Biochemist: The target is a DUF6908 domain-containing protein from Halorientalis persicus: MQFPMGTIRQILAAHGIDSIDDLEVNDPVTVSPPAFEDLTIERIGDDLVAVGHYYIQRGDQMCDPEITFKETDDRWRPVEYIHHPLGKQRFDESGLMEVQQFISSWDSRLEKQGFVRAAEQDANSGEEQS

The starting antibody Fv, with heavy (HC) and light (LC) chains each numbered sequentially, is: VH: EVQLVESGGGLIQPGGSLRLSCVVSGFPVDFHAMSWIRQAPGKGLEWVSVIDPIGDTDYADSVKGRFTISRDSSQNTLYLQMNSLRAEDTAVYYCARIYFWDIAWGQGTLVTVSS VL: DIQMTQSPSPLSASVGDRVTITCQASQDISYYLNWYQQKPGKAPKLLIHDADNLQAGVPSRFSGSGSGTDFTFTISSLQPEDIATYYCQQRKNSPLTFGGGTKVEIK

Here is the predicted structure of the unmutated complex.
């Protein structure tokens, strides 16, 4: 099974989750590297995974941005894009082709910014204390 | 450090074309929403154009069809192509980054459209 | 596009006065409204985001309130360094339009 963001797979693996399919619904994984905004990965339905950066605005969680992926036939495709700072939302059940380049750039940037290392440190801290 | 530096302003005749540049540092130009905002002499702020992280663009009605916002991630630069310029386009043009509720501004570049 | 109507413009007041500026949106923008201060020759500076959230480092004499279509910006005790033009801006939907500005002067 292939997820369009390889860094997301590495983050989940650091948390003992070998596959997107093993991620529990409504049990988000949040990674908080130094100097960068948190990244959250959440299965929001049987075939839906949301990946995003969020901020709190008057108690509401806001997206900057969020992309939701849908699985069909062991393939995950982006179907929703939300960008609250500009009040924008895009949805296409058949796939958002216009976000593909952004996803690739985003994936590479998350790796360079140390999100995988941060996820590994979270897991190791829990194990070392026990 | 976040920095935004505009350039390319100058004097141009009505009907002419001009391209503004904004070189940014401290963040990648293609990962944040970027905007052009202008201010005519002695007047208020006017939103001109925006491009979001996925490349989706919007324009003020007054410039739609004449101005084009774009970016080049390899040069970390935002552009505004301005065609069919009019006297009312005379303004200081600011480059801006939108991140959550915050807007970081450049110092602006002056465009004067005059015969 | 969402139209933003700002008043008064201009405004004159004495040092120590309470100054009030209002901003009205042409449609419901919830609390997605920012206030900026601009001094001559400078880029605008964000003072208040989302109607009433004061930016770090901004003096507490500045405040904001409102939601929906009607918003208020207040300087509780005007100081000489507060001479500037103040702008509201909606952030509900692109394009992120501005009010016409209020130039605040000392008598």
């Amino acid at each position: 099974m292939q997820f369009p963001m390889g860094t997301i797979r590495q983050i989940l693996a650091a948390h003992g989750i070998d596959s997107i399919d093993d991620l529990e619904v409504n049990d988000p994984v949040t990674v908080s590297p130094p100097a960068f905004e948190d990244l959250t990965i959440e299965r929001i339905g049987d075939d839906l995974v949301a990946v995003g950066h969020y901020y709190i605005q008057r108690g509401d969680q806001m997206c900057d941005p969020e992309i939701t992926f849908k699985e069909t036939d062991d393939r995950w495709r982006p179907v929703e894009y939300i960008h609250h700072p500009l009040g924008k939302q895009r949805f296409d059940e058949s796939g958002l082709m216009e976000v593909q380049q952004f996803i690739s750039s985003w994936d590479s940037r998350l790796e360079k910014q140390g999100f995988v290392r941060a996820a590994e440190q979270d897991a190791n801290s829990g194990e070392e204390q026990s | 450090e976040v920095q935004l530096v505009e350039s390319g302003g100058g004097l141009i005749q009505p009907g002419g074309s001009l391209r503004l540049s904004c070189v940014v540092s401290g963040f990648p130009v293609d990962f944040h929403a970027m905007s052009w905002i202008r201010q005519a002499p002695g007047k208020g702020l006017e939103w001109v154009s925006v491009i979001d992280p996925i490349g989706d663009t919007d324009y003020a009605d007054s410039v739609k069809g004449r101005f084009t916002i774009s970016r080049d991630s390899s040069q970390n630069t935002l552009y505004l192509q301005m065609n069919s310029l009019r006297a009312e386009d005379t303004a200081v043009y600011y480059c801006a980054r939108i991140y959550f509720w915050d807007i970081a501004w450049g110092q602006g570049t002056l465009v004067t459209v005059s015969s | 596009d969402i139209q933003m109507t700002q008043s008064p413009s201009p405004l004159s007041a004495s040092v120590g006065d309470r100054v009030t500026i209002t901003c009205q949106a042409s449609q419901d923008i919830s609390y997605y409204l920012n206030w900026y201060q601009q001094k001559p020759g400078k880029a605008p500076k964000l003072l208040i985001h989302d109607a009433d959230n004061l930016q770090a480092g901004v003096p507490s004499r500045f405040s904001g309130s409102g939601s929906g279509t009607d918003f208020t910006f207040t300087i509780s005790s005007l100081q000489p360094e507060d001479i500037a033009t103040y702008y509201c801006q909606q952030r509900k939907n692109s394009p992120l339009t501005f009010g016409g500005g209020t130039k605040v002067e000392i008598k």

Structural biologist: Every structure and outcome here is a model's prediction, untested by experiment.

Biochemist: Is the HC aspartate 58 to tryptophan variant a stronger binder than the starting design?

Structural biologist: No, it is predicted to be weaker. Asp58, in CDR-H2, forms a salt bridge with target Lys88, whereas the neutral tryptophan finds no lasting contact. LC Ser94 gains a hydrogen bond to the target's Leu86 backbone, apparently too little compensation.

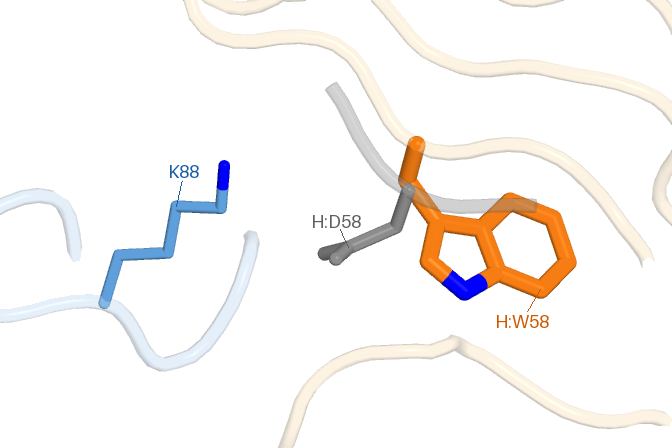
HC aspartate 58 to tryptophan beside target Lys88, with the old side chain gray, the new one orange and target residues blue. The close-ups each come from a single predicted structure, whose polar contacts are dashed; the text counts only contacts that most of the models share.

Biochemist: Does binding rise after HC valine 50 to leucine?

Structural biologist: No, predicted binding falls sharply. Val50 rests against target Leu86. The leucine variant has no reliable modelled placement, so I can only infer that the longer side chain crowds a snug fit.

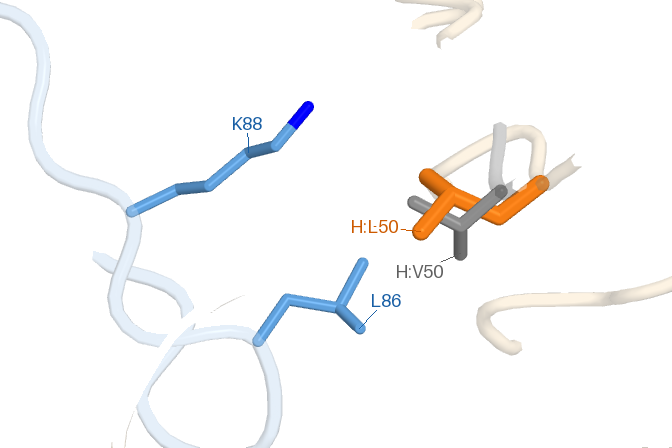
HC valine 50 to leucine, with target Leu86 and Lys88.

Biochemist: What does HC aspartate 52 to phenylalanine do to binding?

Structural biologist: It greatly weakens predicted binding. HC Asp52 hydrogen-bonds to target Tyr81, which a phenyl ring cannot do. The variant's position on the target is uncertain, but lost polarity and added bulk are both plausible causes.

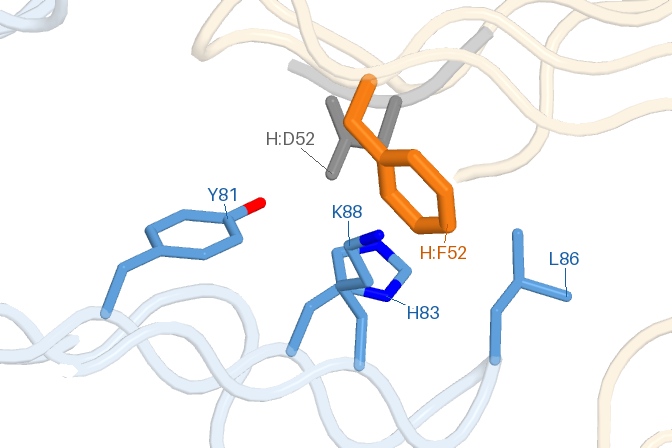
HC aspartate 52 to phenylalanine, with target Tyr81, His83, Leu86 and Lys88.

Biochemist: With HC aspartate 56 to lysine, HC tyrosine 99 to asparagine and LC tyrosine 31 to tryptophan together, does the binder become less sticky?

Structural biologist: Yes, far less sticky in the prediction. Originally, HC Asp56 pairs with target Arg90, HC Tyr99 hydrogen-bonds to Glu37, and LC Tyr31 engages Gln57, Arg58 and Asp60. No trustworthy complex emerges afterward. Lysine facing Arg90 could be repulsive, but these substitutions can't be judged separately.

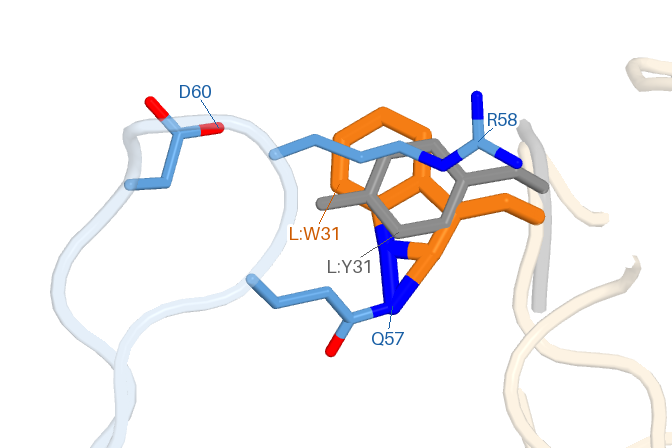
LC tyrosine 31 to tryptophan, with target Gln57, Arg58 and Asp60.

Biochemist: Would the binder bind better or worse after HC phenylalanine 31 to leucine?

Structural biologist: Better, by prediction, so this becomes the running best. Leucine keeps this CDR-H1 position against the target's helical Phe102, Trp106 and Arg109, while losing His53. HC Tyr99 also trades its Glu37 hydrogen bond for contact with Asp64. Those changes don't clearly explain the gain; perhaps the smaller hydrophobic side chain fits the helix more comfortably.

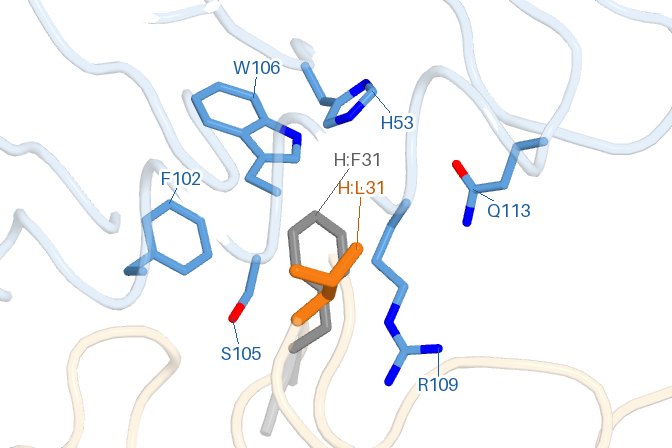
HC phenylalanine 31 to leucine, with target His53, Phe102, Trp106 and Arg109.

Biochemist: Is the HC phenylalanine 100 to lysine variant stronger than the running best?

Structural biologist: Yes, it is predicted to be stronger and carries forward. In CDR-H3, Phe100 lies against target Glu37, Tyr55 and Asp64. Lysine retains the Tyr55 contact and a backbone hydrogen bond to Asp64, and adds a salt bridge with Glu37. Positive charge probably suits this acidic patch. Elsewhere, HC Tyr99 returns to its Glu37 hydrogen bond and HC Ile98 reaches Leu86, though LC Tyr31 loses its bond to Asp60.

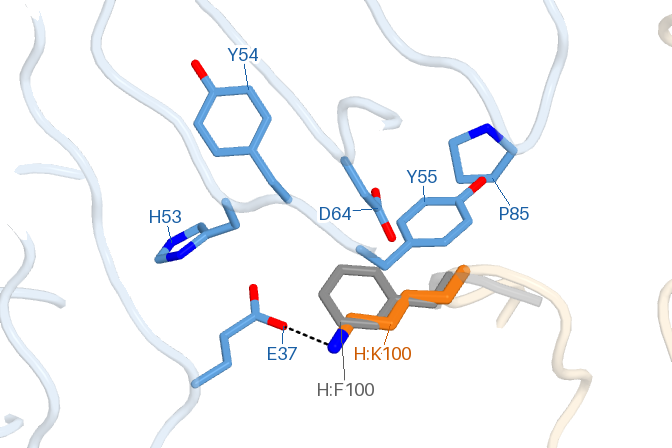
HC phenylalanine 100 to lysine, with target Glu37, Tyr55 and Asp64.

Biochemist: Does binding rise after combining HC proline 28 to serine, leucine 31 to phenylalanine and lysine 100 to phenylalanine?

Structural biologist: No, computed binding drops steeply. Serine only grazes target Arg109, where proline sat against it, and HC Asp30 loses its salt bridge to that arginine. Phe31 touches the same residues as leucine, while Phe100 gives up the Glu37 salt bridge. Undoing two favorable substitutions probably matters, and serine's share is unknown.

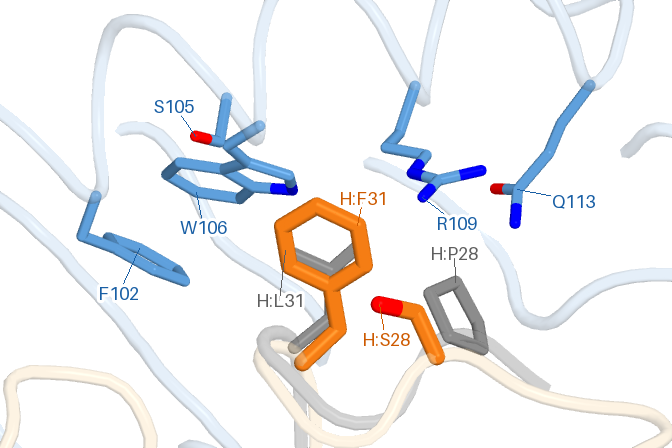
HC leucine 31 to phenylalanine and proline 28 to serine, with target Phe102, Trp106 and Arg109.

Biochemist: What does HC isoleucine 54 to tyrosine do to binding?

Structural biologist: It weakens modelled binding severely. Ile54, in CDR-H2, nestles against target Tyr81, Val99 and Phe102. Tyrosine exchanges Val99 for Pro65, and HC Leu31 comes away from Phe102 and Trp106. Despite new contacts elsewhere, the large ring seems to unsettle the neighboring hydrophobic packing.

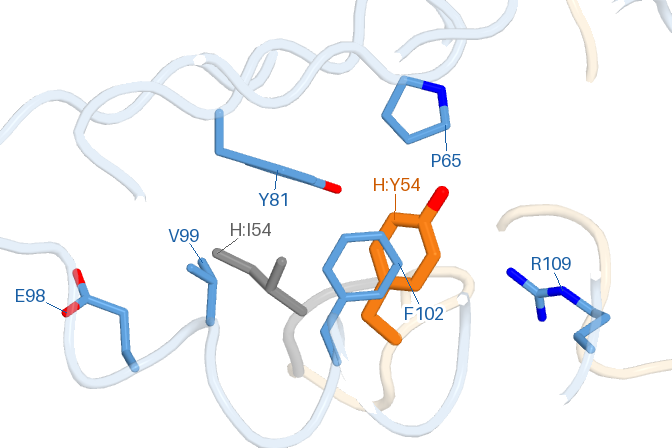
HC isoleucine 54 to tyrosine, with target Pro65, Tyr81, Val99 and Phe102.

Biochemist: With LC aspartate 52 to serine, does the binder become less sticky?

Structural biologist: No, it should be about equally sticky by prediction. This CDR-L2 residue swaps a salt bridge with target Arg58 for a hydrogen bond, and LC Tyr31 regains its bond to Asp60. The charge appears dispensable here, but the running best keeps aspartate.

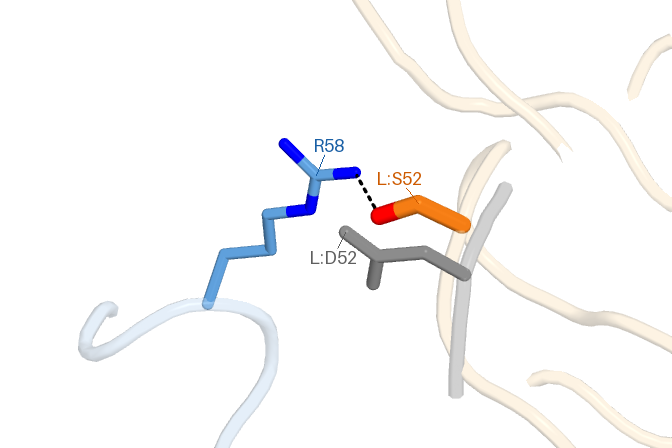
LC aspartate 52 to serine, with target Arg58.

Biochemist: Would it bind better or worse after HC proline 28 to aspartate, HC isoleucine 103 to methionine and LC proline 95 to leucine?

Structural biologist: Better, the model predicts, and all three enter the running best. Asp28 preserves proline's contact with target Arg109 and adds a salt bridge. HC Asp52 and Asp58 also pick up interactions with Lys88. The other two positions have no persistent target contact before or after. The new charge pair is a tempting explanation, but Met103 or Leu95 could help indirectly by reshaping loops.

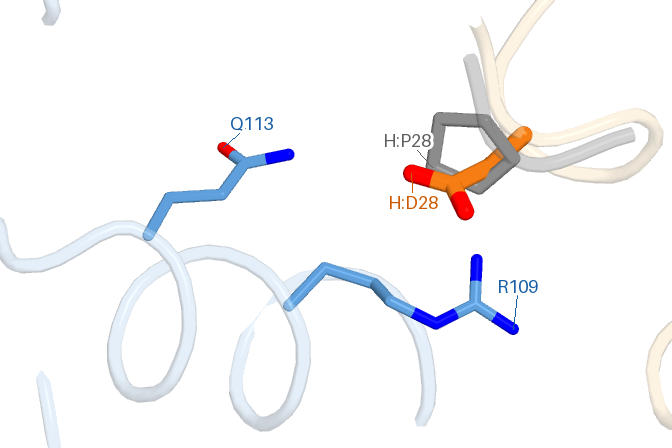
HC proline 28 to aspartate, with target Arg109 and Gln113.

Biochemist: Is a variant with HC isoleucine 54 to valine, HC tyrosine 99 to lysine and LC asparagine 93 to glycine stronger than the running best?

Structural biologist: No, predicted binding is roughly equivalent, so none is kept. Valine preserves isoleucine's contacts with target Tyr81, Val99 and Phe102, consistent with a site that likes compact, branched side chains. Lysine replaces tyrosine's hydrogen bond to Glu37 with a salt bridge. Glycine, like asparagine, only brushes Leu86.

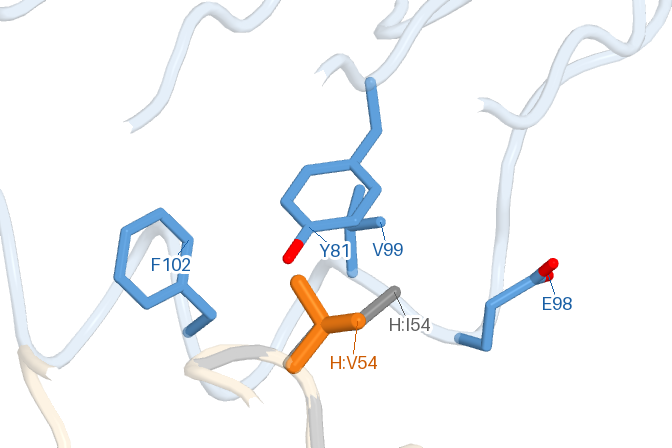
HC isoleucine 54 to valine, with target Tyr81, Val99 and Phe102.

Biochemist: Does binding rise after LC aspartate 50 to glutamate?

Structural biologist: No, it stays about flat in the model, and aspartate remains. The longer acid still touches target Gln57 and keeps a backbone hydrogen bond with Arg58. It loses the Gln57 hydrogen bond and its packing against Arg58, while LC Tyr32 leaves Met62. Those losses seem tolerable.

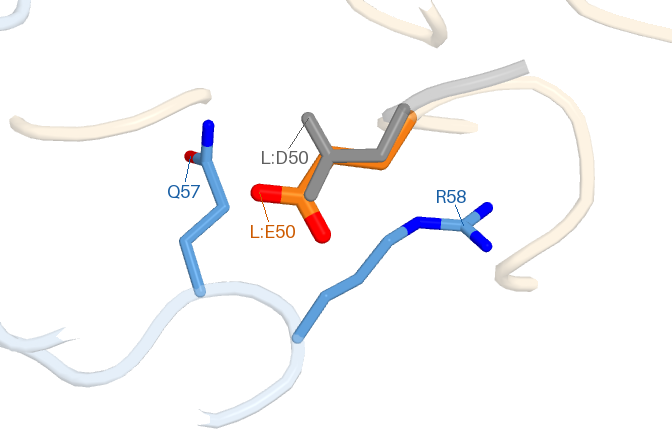
LC aspartate 50 to glutamate, with target Gln57 and Arg58.

Biochemist: What do HC isoleucine 54 to lysine, HC tyrosine 99 to serine and LC tyrosine 32 to arginine do together?

Structural biologist: They weaken predicted binding. Lys54 gains a salt bridge with target Glu98, but loses Phe102 and sits near the like-charged Arg90. Ser99 loses Glu37 and scarcely reaches Asp64. LC Arg32 trades tyrosine's contacts with Gln57 and Met62 for a hydrogen bond to the His84 backbone. Each sacrifices packing, so any could contribute.

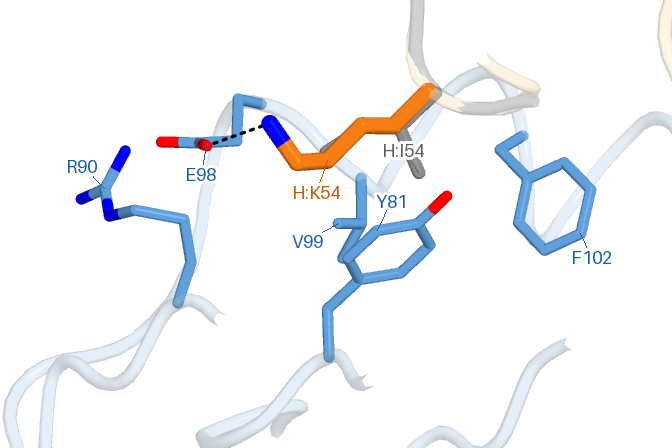
HC isoleucine 54 to lysine, with target Tyr81, Arg90, Glu98, Val99 and Phe102.

Biochemist: With HC tyrosine 99 to arginine, does the binder become less sticky?

Structural biologist: No, it is expected to be similarly sticky, and the running best stands. Arginine forms a salt bridge with target Glu37 in place of tyrosine's hydrogen bond and packing, apparently an even trade.

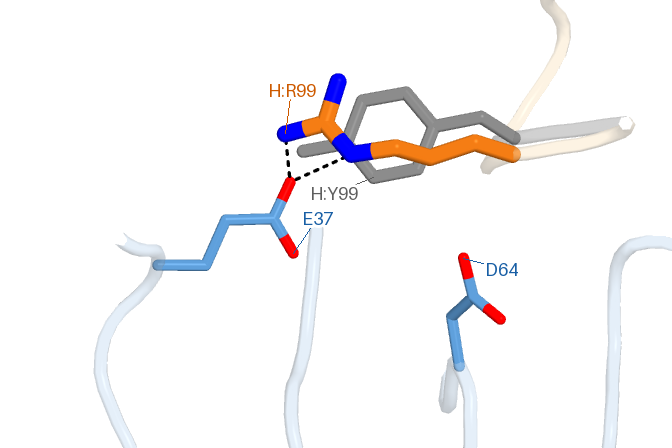
HC tyrosine 99 to arginine, with target Glu37 and Asp64.

Biochemist: Would it bind better or worse after HC tyrosine 99 to lysine alone?

Structural biologist: Neither, predicted binding is similar, so tyrosine stays. Lysine still lies against target Glu37 and turns the hydrogen bond into a salt bridge. HC Lys100 already pairs with that glutamate, which may be why another positive charge adds little.

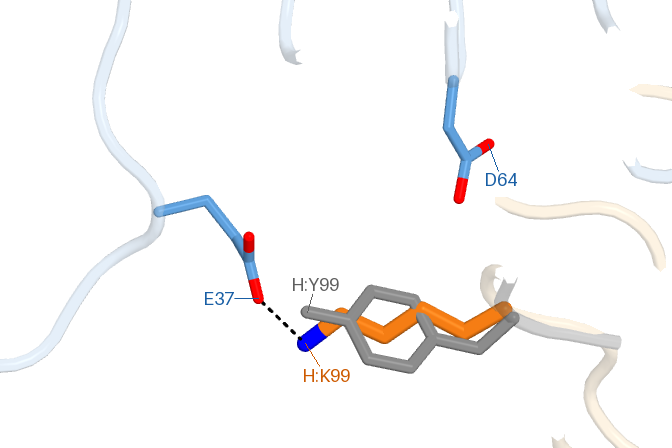
HC tyrosine 99 to lysine, with target Glu37 and Asp64.

Biochemist: Which design is best overall?

Structural biologist: The one carrying HC Asp28, Leu31, Lys100 and Met103 with LC Leu95. Its interface is confidently modelled, and it is predicted to bind far better than the start: VH: EVQLVESGGGLIQPGGSLRLSCVVSGFDVDLHAMSWIRQAPGKGLEWVSVIDPIGDTDYADSVKGRFTISRDSSQNTLYLQMNSLRAEDTAVYYCARIYKWDMAWGQGTLVTVSS VL: DIQMTQSPSPLSASVGDRVTITCQASQDISYYLNWYQQKPGKAPKLLIHDADNLQAGVPSRFSGSGSGTDFTFTISSLQPEDIATYYCQQRKNSLLTFGGGTKVEIK

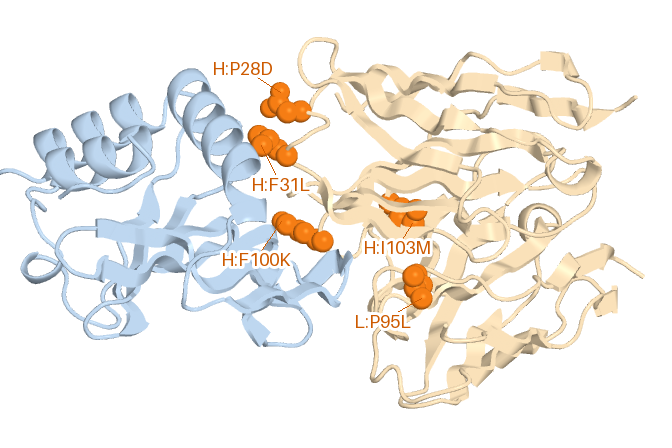
The final complex, with the target pale blue, the binder pale orange and side chains that differ from the start as orange spheres.

Biochemist: So what does this target want from a binder?

Structural biologist: The predictions favor modestly sized hydrophobic side chains: leucine at HC 31 against target Phe102 and Trp106, isoleucine or possibly valine at HC 54 against Tyr81, Val99 and Phe102, and valine at HC 50 against Leu86.

Around these, they favor complementary polar groups. HC Asp52 bonds to target Tyr81, HC Asp56 and Asp58 meet the basic Lys88 and Arg90 patch, and HC Asp28 pairs with Arg109, though its benefit isn't isolated. Target Glu37 suits lysine at HC 100, with tyrosine, lysine or arginine at HC 99. The LC contacts around target Gln57 and Arg58 look more forgiving.

The predictions argue against extra bulk at HC 50 or 54, aromatic replacements for the aspartates at HC 52 and 58, and, more tentatively, positive charge near target Arg90.